Tuning a minibinder against a DUF4325 protein

The target is a DUF4325 domain-containing protein from Clostridium gasigenes, and the sequence used here may be just one domain of it. The site is a mostly helical patch near its N-terminus, where hydrophobic side chains lie among charged ones.

Target sequence: MDIKVRNILGENISIEDAILLREIVRTNINTGVTIDFEGFEKISSVFLNCLLSDLINKFGREYIFKQVNVKNLSNYTDFSRVVLGTTFQ

Starting binder, a 92-residue minibinder: GILAELDELKARILREAGAEARRAPESEIRGIGLRAMDEFVERFRDIAERNLADLDPGTANELAIELLRDNYHALVRQWRAIVAEVLAEANN

The two are predicted to dock like this:
């Protein structure tokens, strides 16, 4: 499933919108999800943690890494860190 | 139907979170709101599963996403209005 964040959440997203996006991802996780952040300069690490932490706790890091892909994310390093549990040197 | 259940769910969640917010320091109000939003999406799932069970899965999923988005945005908007009221009362 391809989720274009701007189409669902509009131009001005808040931390509260991470919870909405998380539920959409959760419902469609078994078929695989691509989250498209086109139109946003930066997505805060707080937003990414709110989006991903509960999903990772429920499904495990390996499953989330396999099933959830992102596009057009300017701070992909923060996404990778949350999903893989690695620290940048 | 499902719209009435969703309106009742939003009203109950907002009533409970609003009461909690009036008792809490300002620094805790954001957390109260986030928990209310978490409860809404959890309860929404149960409502949608029950009320959309007779639709084919693809149609049910599309309708559920649309209902979730619209009702969640309404919840957030109404919550923000409650927070504004709570903060205004604290300044009187």
């Amino acid at each position: 499933m391809d989720i274009k964040v701007r189409n669902i959440l509009g131009e001005n997203i808040s931390i509260e919108d991470a919870i909405l996006l998380r539920e959409i991802v959760r419902t469609n996780i078994n078929t695989g999800v691509t989250i498209d952040f086109e139109g946003f300069e930066k997505i805060s690490s707080v937003f990414l943690n709110c989006l991903l932490s509960d999903l990772i706790n429920k499904f495990g890091r390996e499953y989330i890494f396999k099933q959830v892909n992102v596009k057009n994310l300017s701070n992909y390093t923060d996404f990778s860190r949350v999903v893989l549990g690695t620290t940048f040197q | 139907g499902i719209l009435a259940e969703l309106d009742e769910l939003k009203a109950r969640i907002l009533r409970e979170a609003g009461a909690e917010a009036r008792r809490a320091p300002e620094s805790e109000i954001r957390g109260i709101g986030l928990r209310a939003m978490d409860e809404f999406v959890e309860r929404f799932r149960d409502i949608a599963e029950r009320n959309l069970a007779d639709l084919d899965p693809g149609t049910a999923n599309e309708l559920a996403i649309e209902l979730l988005r619209d009702n969640y945005h309404a919840l957030v908007r109404q919550w923000r209005a409650i927070v504004a009221e709570v903060l205004a009362e604290a300044n009187n």

The binder meets the site with its second and third helices. Between them they cover the target's I19, L20 and I24 and pair up with its charged E16, R22 and E23. All structures and binding outcomes here are computed, and none is measured. Each variant is built on the best design so far, called the parent sequence, and compared with it.

1. Do D to R at position 38 and Y to L at position 72 improve, impair or maintain binding? They likely impair it severely, so the parent sequence stays. In the parent, the binder's D38 forms a salt bridge with target R22, while its Y72 lies against target E16, I19 and L20 and hydrogen bonds to the backbone of E16. The variant cannot be placed on the target with confidence. Arginine would bring a positive charge up to R22, and leucine lacks tyrosine's ring and hydroxyl, so either substitution could be responsible.

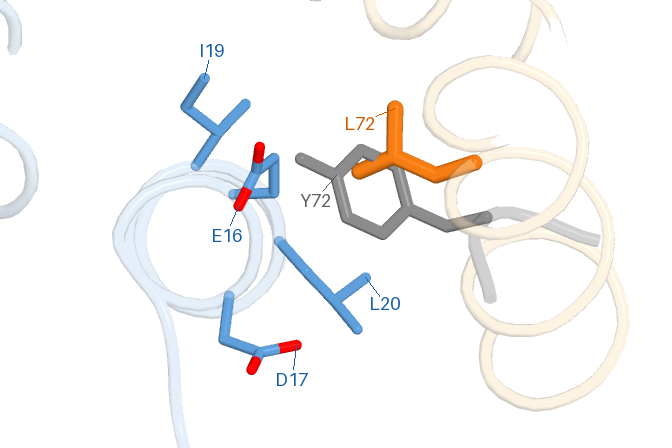
Y to L at position 72 beside target E16, D17, I19 and L20, with the old side chain in gray, the new one in orange and target residues in blue. Dashes in these pictures mark polar contacts in a single prediction; the text follows the consensus of the predictions, so the two can differ.

2. How does a variant with D to E at position 38 compare with the parent in affinity? It is predicted to outperform the parent, and E38 is carried forward. Glutamate keeps the salt bridge with target R22 and adds contact with target I19. Its extra methylene probably lets it rest on that hydrophobic side chain while still delivering the charge. It also comes near the target's negatively charged D54, apparently at a tolerable cost.

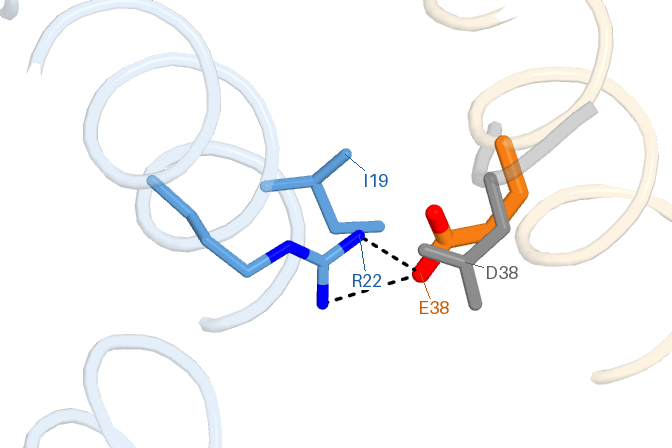
D to E at position 38, with target I19 and R22.

3. Is it worth trying R to N at position 45 with R to L at position 69? Probably not: binding is predicted to fall sharply, and both arginines stay. The binder's R45 lies along target E23 and R26, forming a salt bridge with E23 despite the like charge of R26. N45 hydrogen bonds to both but gives up the packing and the charge pair. On the third helix, L69 touches target L20 where R69 touches I8. The binder's R30 also loses its salt bridge with target E16. The lost charge pairs may matter most, though the two substitutions cannot be judged separately.

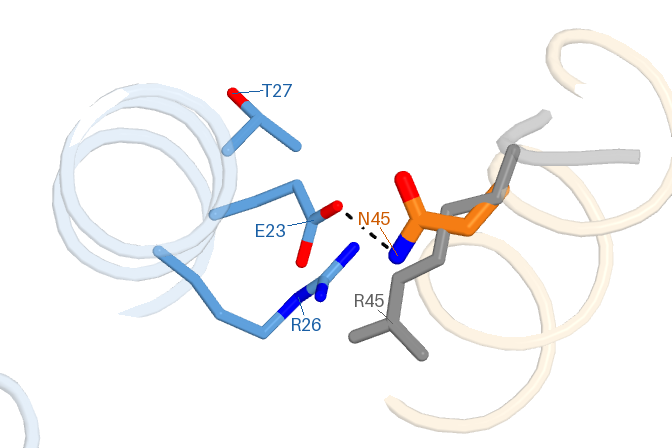
R to N at position 45, with target E23, R26 and T27.

4. If N to M at position 61 and L to Y at position 68 were the only differences from the parent, would binding stay the same? No, it is expected to drop steeply, and neither is kept. The binder's N61 hydrogen bonds to target N28, and its L68 fits against target L20 and E23. No reliable model of the complex emerges for the variant. Methionine cannot replace an amide's hydrogen bonding, and tyrosine may be too large for the leucine's space, but both explanations are conjecture.

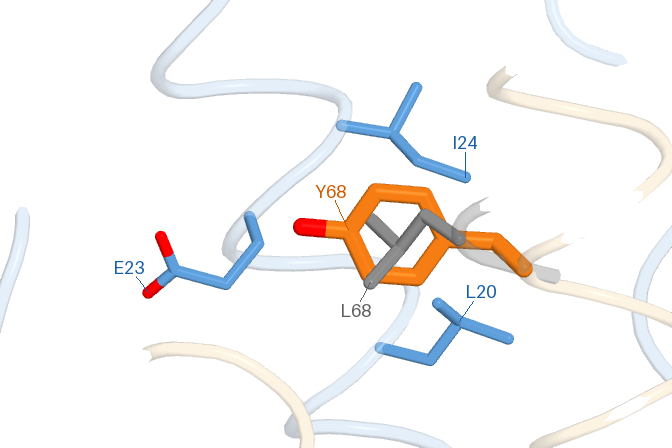
L to Y at position 68, with target L20, E23 and I24.

5. Is the effect of R to L at position 30 plus I to V at position 65 positive, negative or null? The predicted effect on affinity is strongly negative, so the parent stands. The binder's R30 forms a salt bridge with target E16, which L30 only grazes. Its I65 reaches target M1 and I24, whereas the shorter V65 reaches I24 alone. Losing a charge pair and trimming a hydrophobic contact could each contribute.

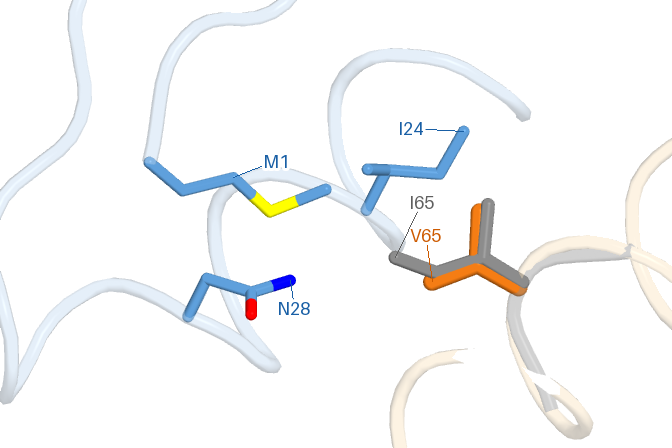
I to V at position 65, with target M1, I24 and N28.

6. With V to I at position 41 and R to F at position 45, does the binder hold onto the target as well as before? No, its predicted hold is far weaker, and the pair is dropped. In the parent, V41 and R45 sit a helical turn apart and both touch target E23. The variant's position on the target is too uncertain to read contacts from. Phenylalanine cannot make the salt bridge to E23, and a larger residue at 41 might crowd the same spot.

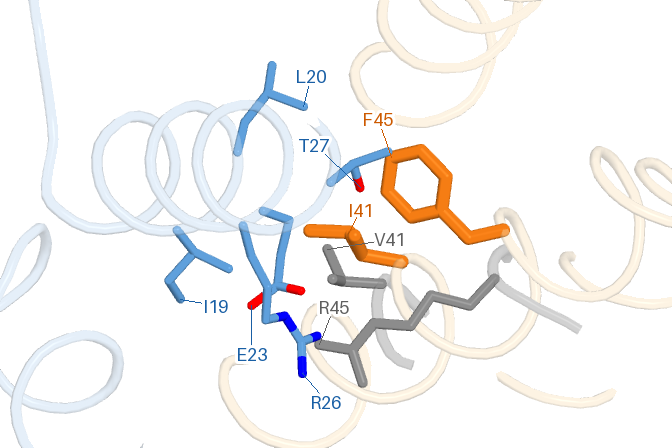
R to F at position 45 and V to I at position 41, with target I19, L20, E23, R26 and T27.

7. Would R to Q at position 30 and E to D at position 38 raise binding, lower it or leave it alone? They likely lower it a great deal, and the parent is unchanged. Q30 has no salt bridge with target E16 and merely brushes target I15. D38 still pairs with target R22 but no longer touches I19. Returning to aspartate undoes the gain from variant 2, yet this loss is larger than that gain, which suggests that removing R30 also hurts in this parent.

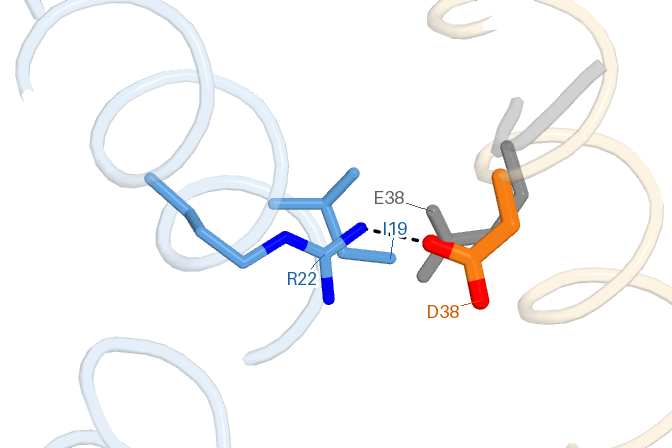
E to D at position 38, with target I19 and R22.

8. Where does a variant with R to L at position 69 and Y to M at position 72 stand against the parent? Its predicted affinity falls far short, so it is set aside. The modelling finds no trustworthy arrangement to replace the one in which the binder's R69 touches target I8 and its Y72 spans target E16, I19 and L20. Methionine is hydrophobic but offers neither a flat ring nor a hydroxyl for the backbone hydrogen bond. Both replacements of Y72 accompany large predicted losses, hinting that it anchors the interface, although neither comes alone.

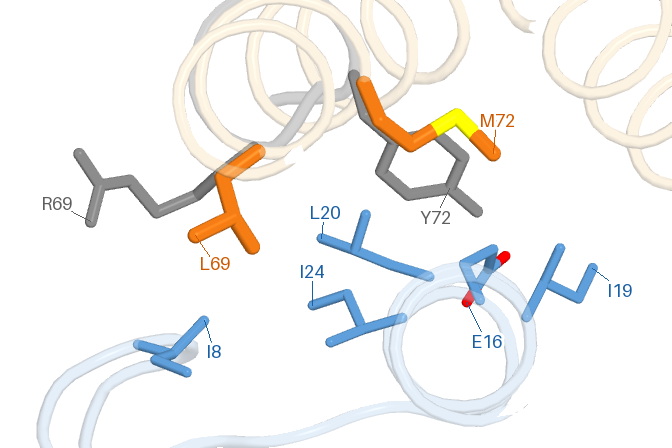
Y to M at position 72 and R to L at position 69, with target I8, E16, I19, L20 and I24.

9. Is M to W at position 37 worth making? Probably not, since a large fall in binding is predicted, and M37 stays. Methionine rests on target E16, while tryptophan touches both E16 and I19. Farther away, the binder's I65 loses touch with target M1. These contacts do not explain so large a drop. One possibility is that the bulky indole shifts how the binder's helices sit on the target.

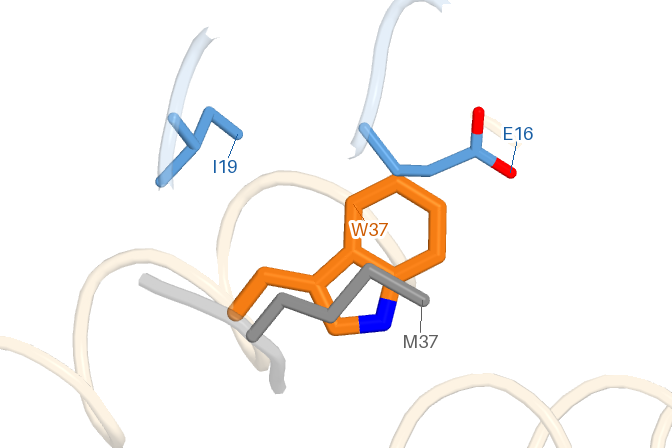
M to W at position 37, with target E16 and I19.

10. Would binding remain the same with M to F at position 37 and H to R at position 73? No, it is predicted to increase, and both substitutions join the parent sequence. F37 rests on target E16 as methionine does. The binder's H73 touches target L20, but the longer R73 lies against target L9, hydrogen bonds to the backbones of L9 and N12, and forms a salt bridge with D17. The binder's R69 also picks up target L20, and its V76 picks up E16. The new contacts make R73 the tempting explanation, but the gain belongs to the pair.

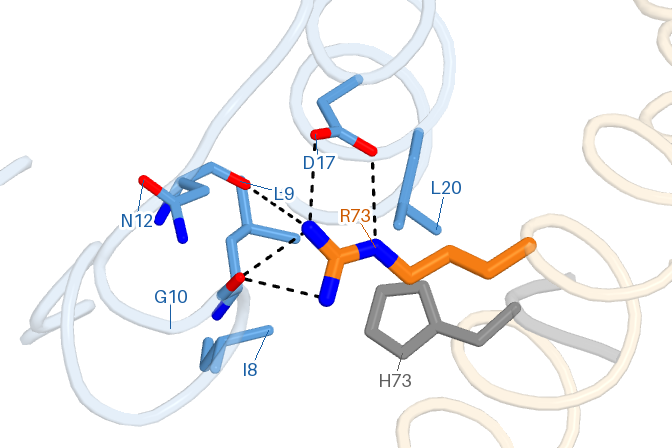
H to R at position 73, with target I8, L9, G10, N12, D17 and L20.

11. Does I to K at position 65 have a positive, negative or null effect on affinity? The computed effect is negative, so I65 remains. In this parent, isoleucine touches only target I24, while lysine reaches M1 as well. Elsewhere, the binder's R80 gains a hydrogen bond to target S14, and its R73 loses the salt bridge with target D17. A flexible, charged side chain is probably a poorer partner for this hydrophobic spot, even though it reaches farther.

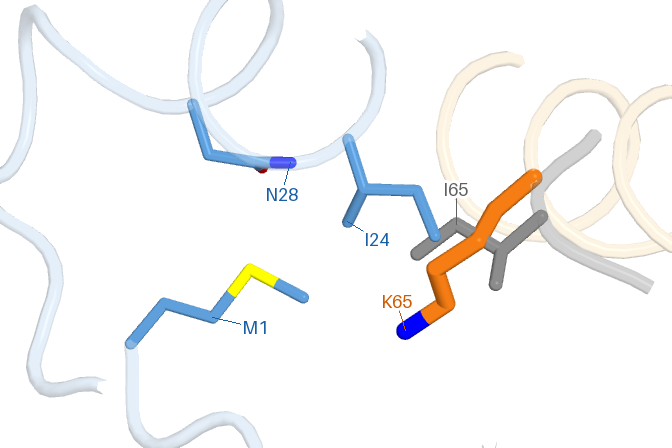
I to K at position 65, with target M1, I24 and N28.

12. Does a variant with V to A at position 76 and R to A at position 80 keep its grip on the target? It is predicted to hold on less well, and neither alanine is kept. The binder's V76 touches target E16 and its R80 forms a salt bridge with it, but neither alanine makes lasting contact. The binder's L34 gains contact with E16, while its R45 stops packing against target E23. The result suggests that reaching E16 from this part of the third helix is useful.

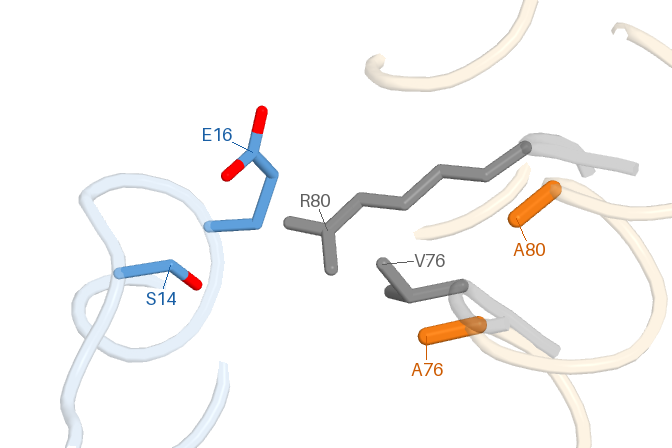
R to A at position 80 and V to A at position 76, with target S14 and E16.

13. Do E to D at position 38 and R to H at position 73 help binding, harm it or make no difference? They likely harm it, so E38 and R73 stay. D38 again keeps target R22 and lets go of I19. H73 returns to target L20, giving up the links to L9, N12 and D17. The binder's R45 also loses its packing with target E23, and its V76 loses E16. Both restored side chains are shorter, and lost reach is a plausible cause.

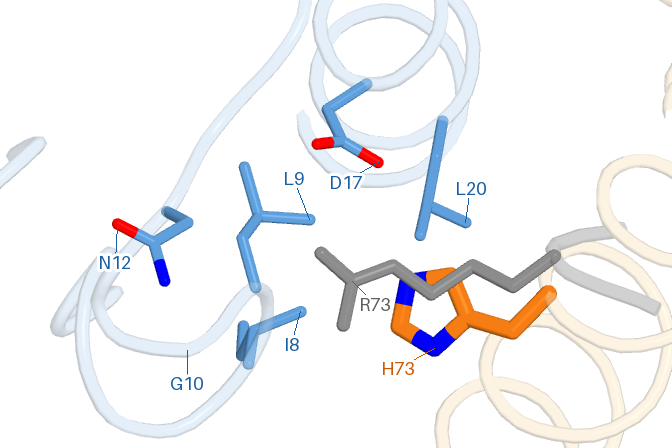
R to H at position 73, with target I8, L9, G10, N12, D17 and L20.

14. How does affinity compare after L to F at position 34 and R to Y at position 80? The variant is predicted to beat the parent, and both substitutions are carried forward. In this parent, L34 hardly reaches target I19, whereas F34 lies against target I15, E16 and I19. Y80 trades arginine's salt bridge with target E16 for a hydrogen bond and packing against the same residue. The rings probably cover this surface more fully, with the hydroxyl still giving E16 a polar partner, though their separate shares are unknown.

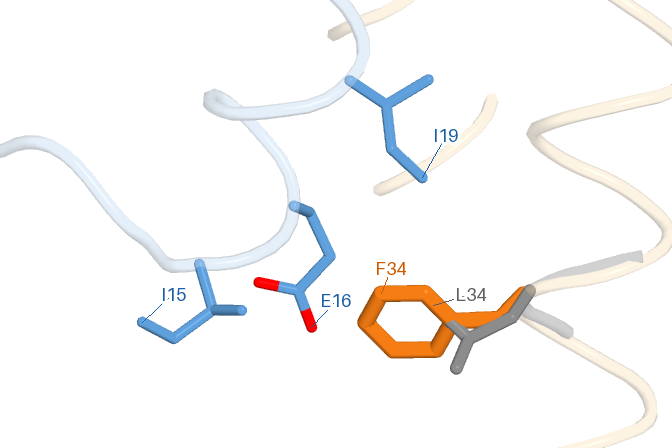
L to F at position 34, with target I15, E16 and I19.

15. Is there anything to gain from R to W at position 45 and Y to H at position 80? Probably not; binding is predicted to weaken, and the parent is retained. W45 hydrogen bonds to target E23 and touches T27. It avoids the like charge of target R26 but loses the salt bridge and the packing along E23 and R26. H80 keeps a hydrogen bond to target E16 without tyrosine's packing. At both positions, a hydrogen bond may be an incomplete substitute for what is lost.

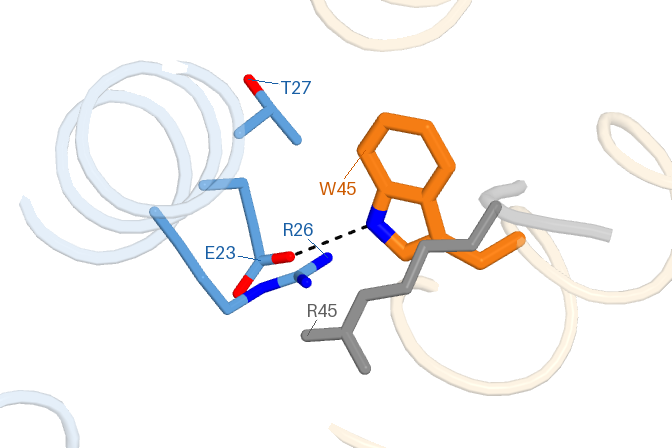
R to W at position 45, with target E23, R26 and T27.

16. If only R to H at position 73 and Y to R at position 80 set a variant apart from the parent, would binding be unchanged? No, it is expected to decrease, and neither is adopted. H73 hydrogen bonds to target D17 and touches L20, but lacks arginine's salt bridge and its hold on L9. R80 restores the salt bridge with target E16 at the expense of packing. The binder's F37 gains target I19, while its V76 loses E16. This fits a preference for R73 and Y80 without isolating either.

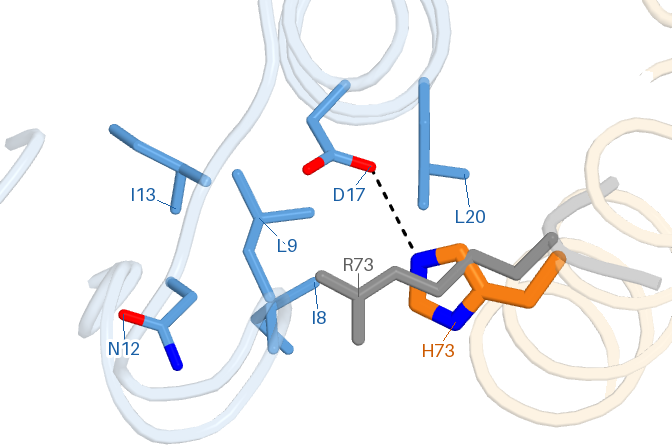
R to H at position 73, with target I8, L9, N12, I13, D17 and L20.

The best design overall is variant 14, which differs from the start by F34, F37, E38, R73 and Y80. It is predicted to bind far better than the starting binder, and its interface is modelled with confidence.

Final sequence: GILAELDELKARILREAGAEARRAPESEIRGIGFRAFEEFVERFRDIAERNLADLDPGTANELAIELLRDNYRALVRQWYAIVAEVLAEANN

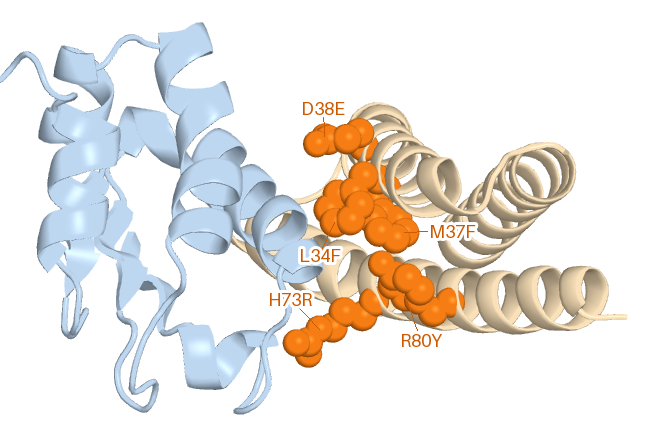
The final complex, with the target in pale blue, the binder in pale orange and the side chains that differ from the start as orange spheres.

The predictions favor a binder that surrounds target E16 and covers the hydrophobic I15, I19 and L20 beside it. Phenylalanines at binder positions 34 and 37, valine at 76 and tyrosines at 72 and 80 do this, with the tyrosines adding hydrogen bonds. Around that center, long charged side chains that also pack are favored: binder E38 for target R22 and I19, R45 for E23, and R73 for D17 and L9. The binder's V41, I65 and L68 supply compact hydrophobic contacts, its R69 lies over target I8 and L20, and its N61 provides an amide for target N28.

The clearest things to avoid, each predicted to weaken binding on its own, are tryptophan at 37, lysine at 65 and aspartate in place of glutamate at 38. Replacing R45, L68, R69 or Y72 also looks risky, as does replacing R30 in the earlier parent, although that evidence comes from paired substitutions and R30 has no steady target contact in the final model. Touching more target residues is not enough: the predictions favor side chains whose size and charge suit the spot they reach.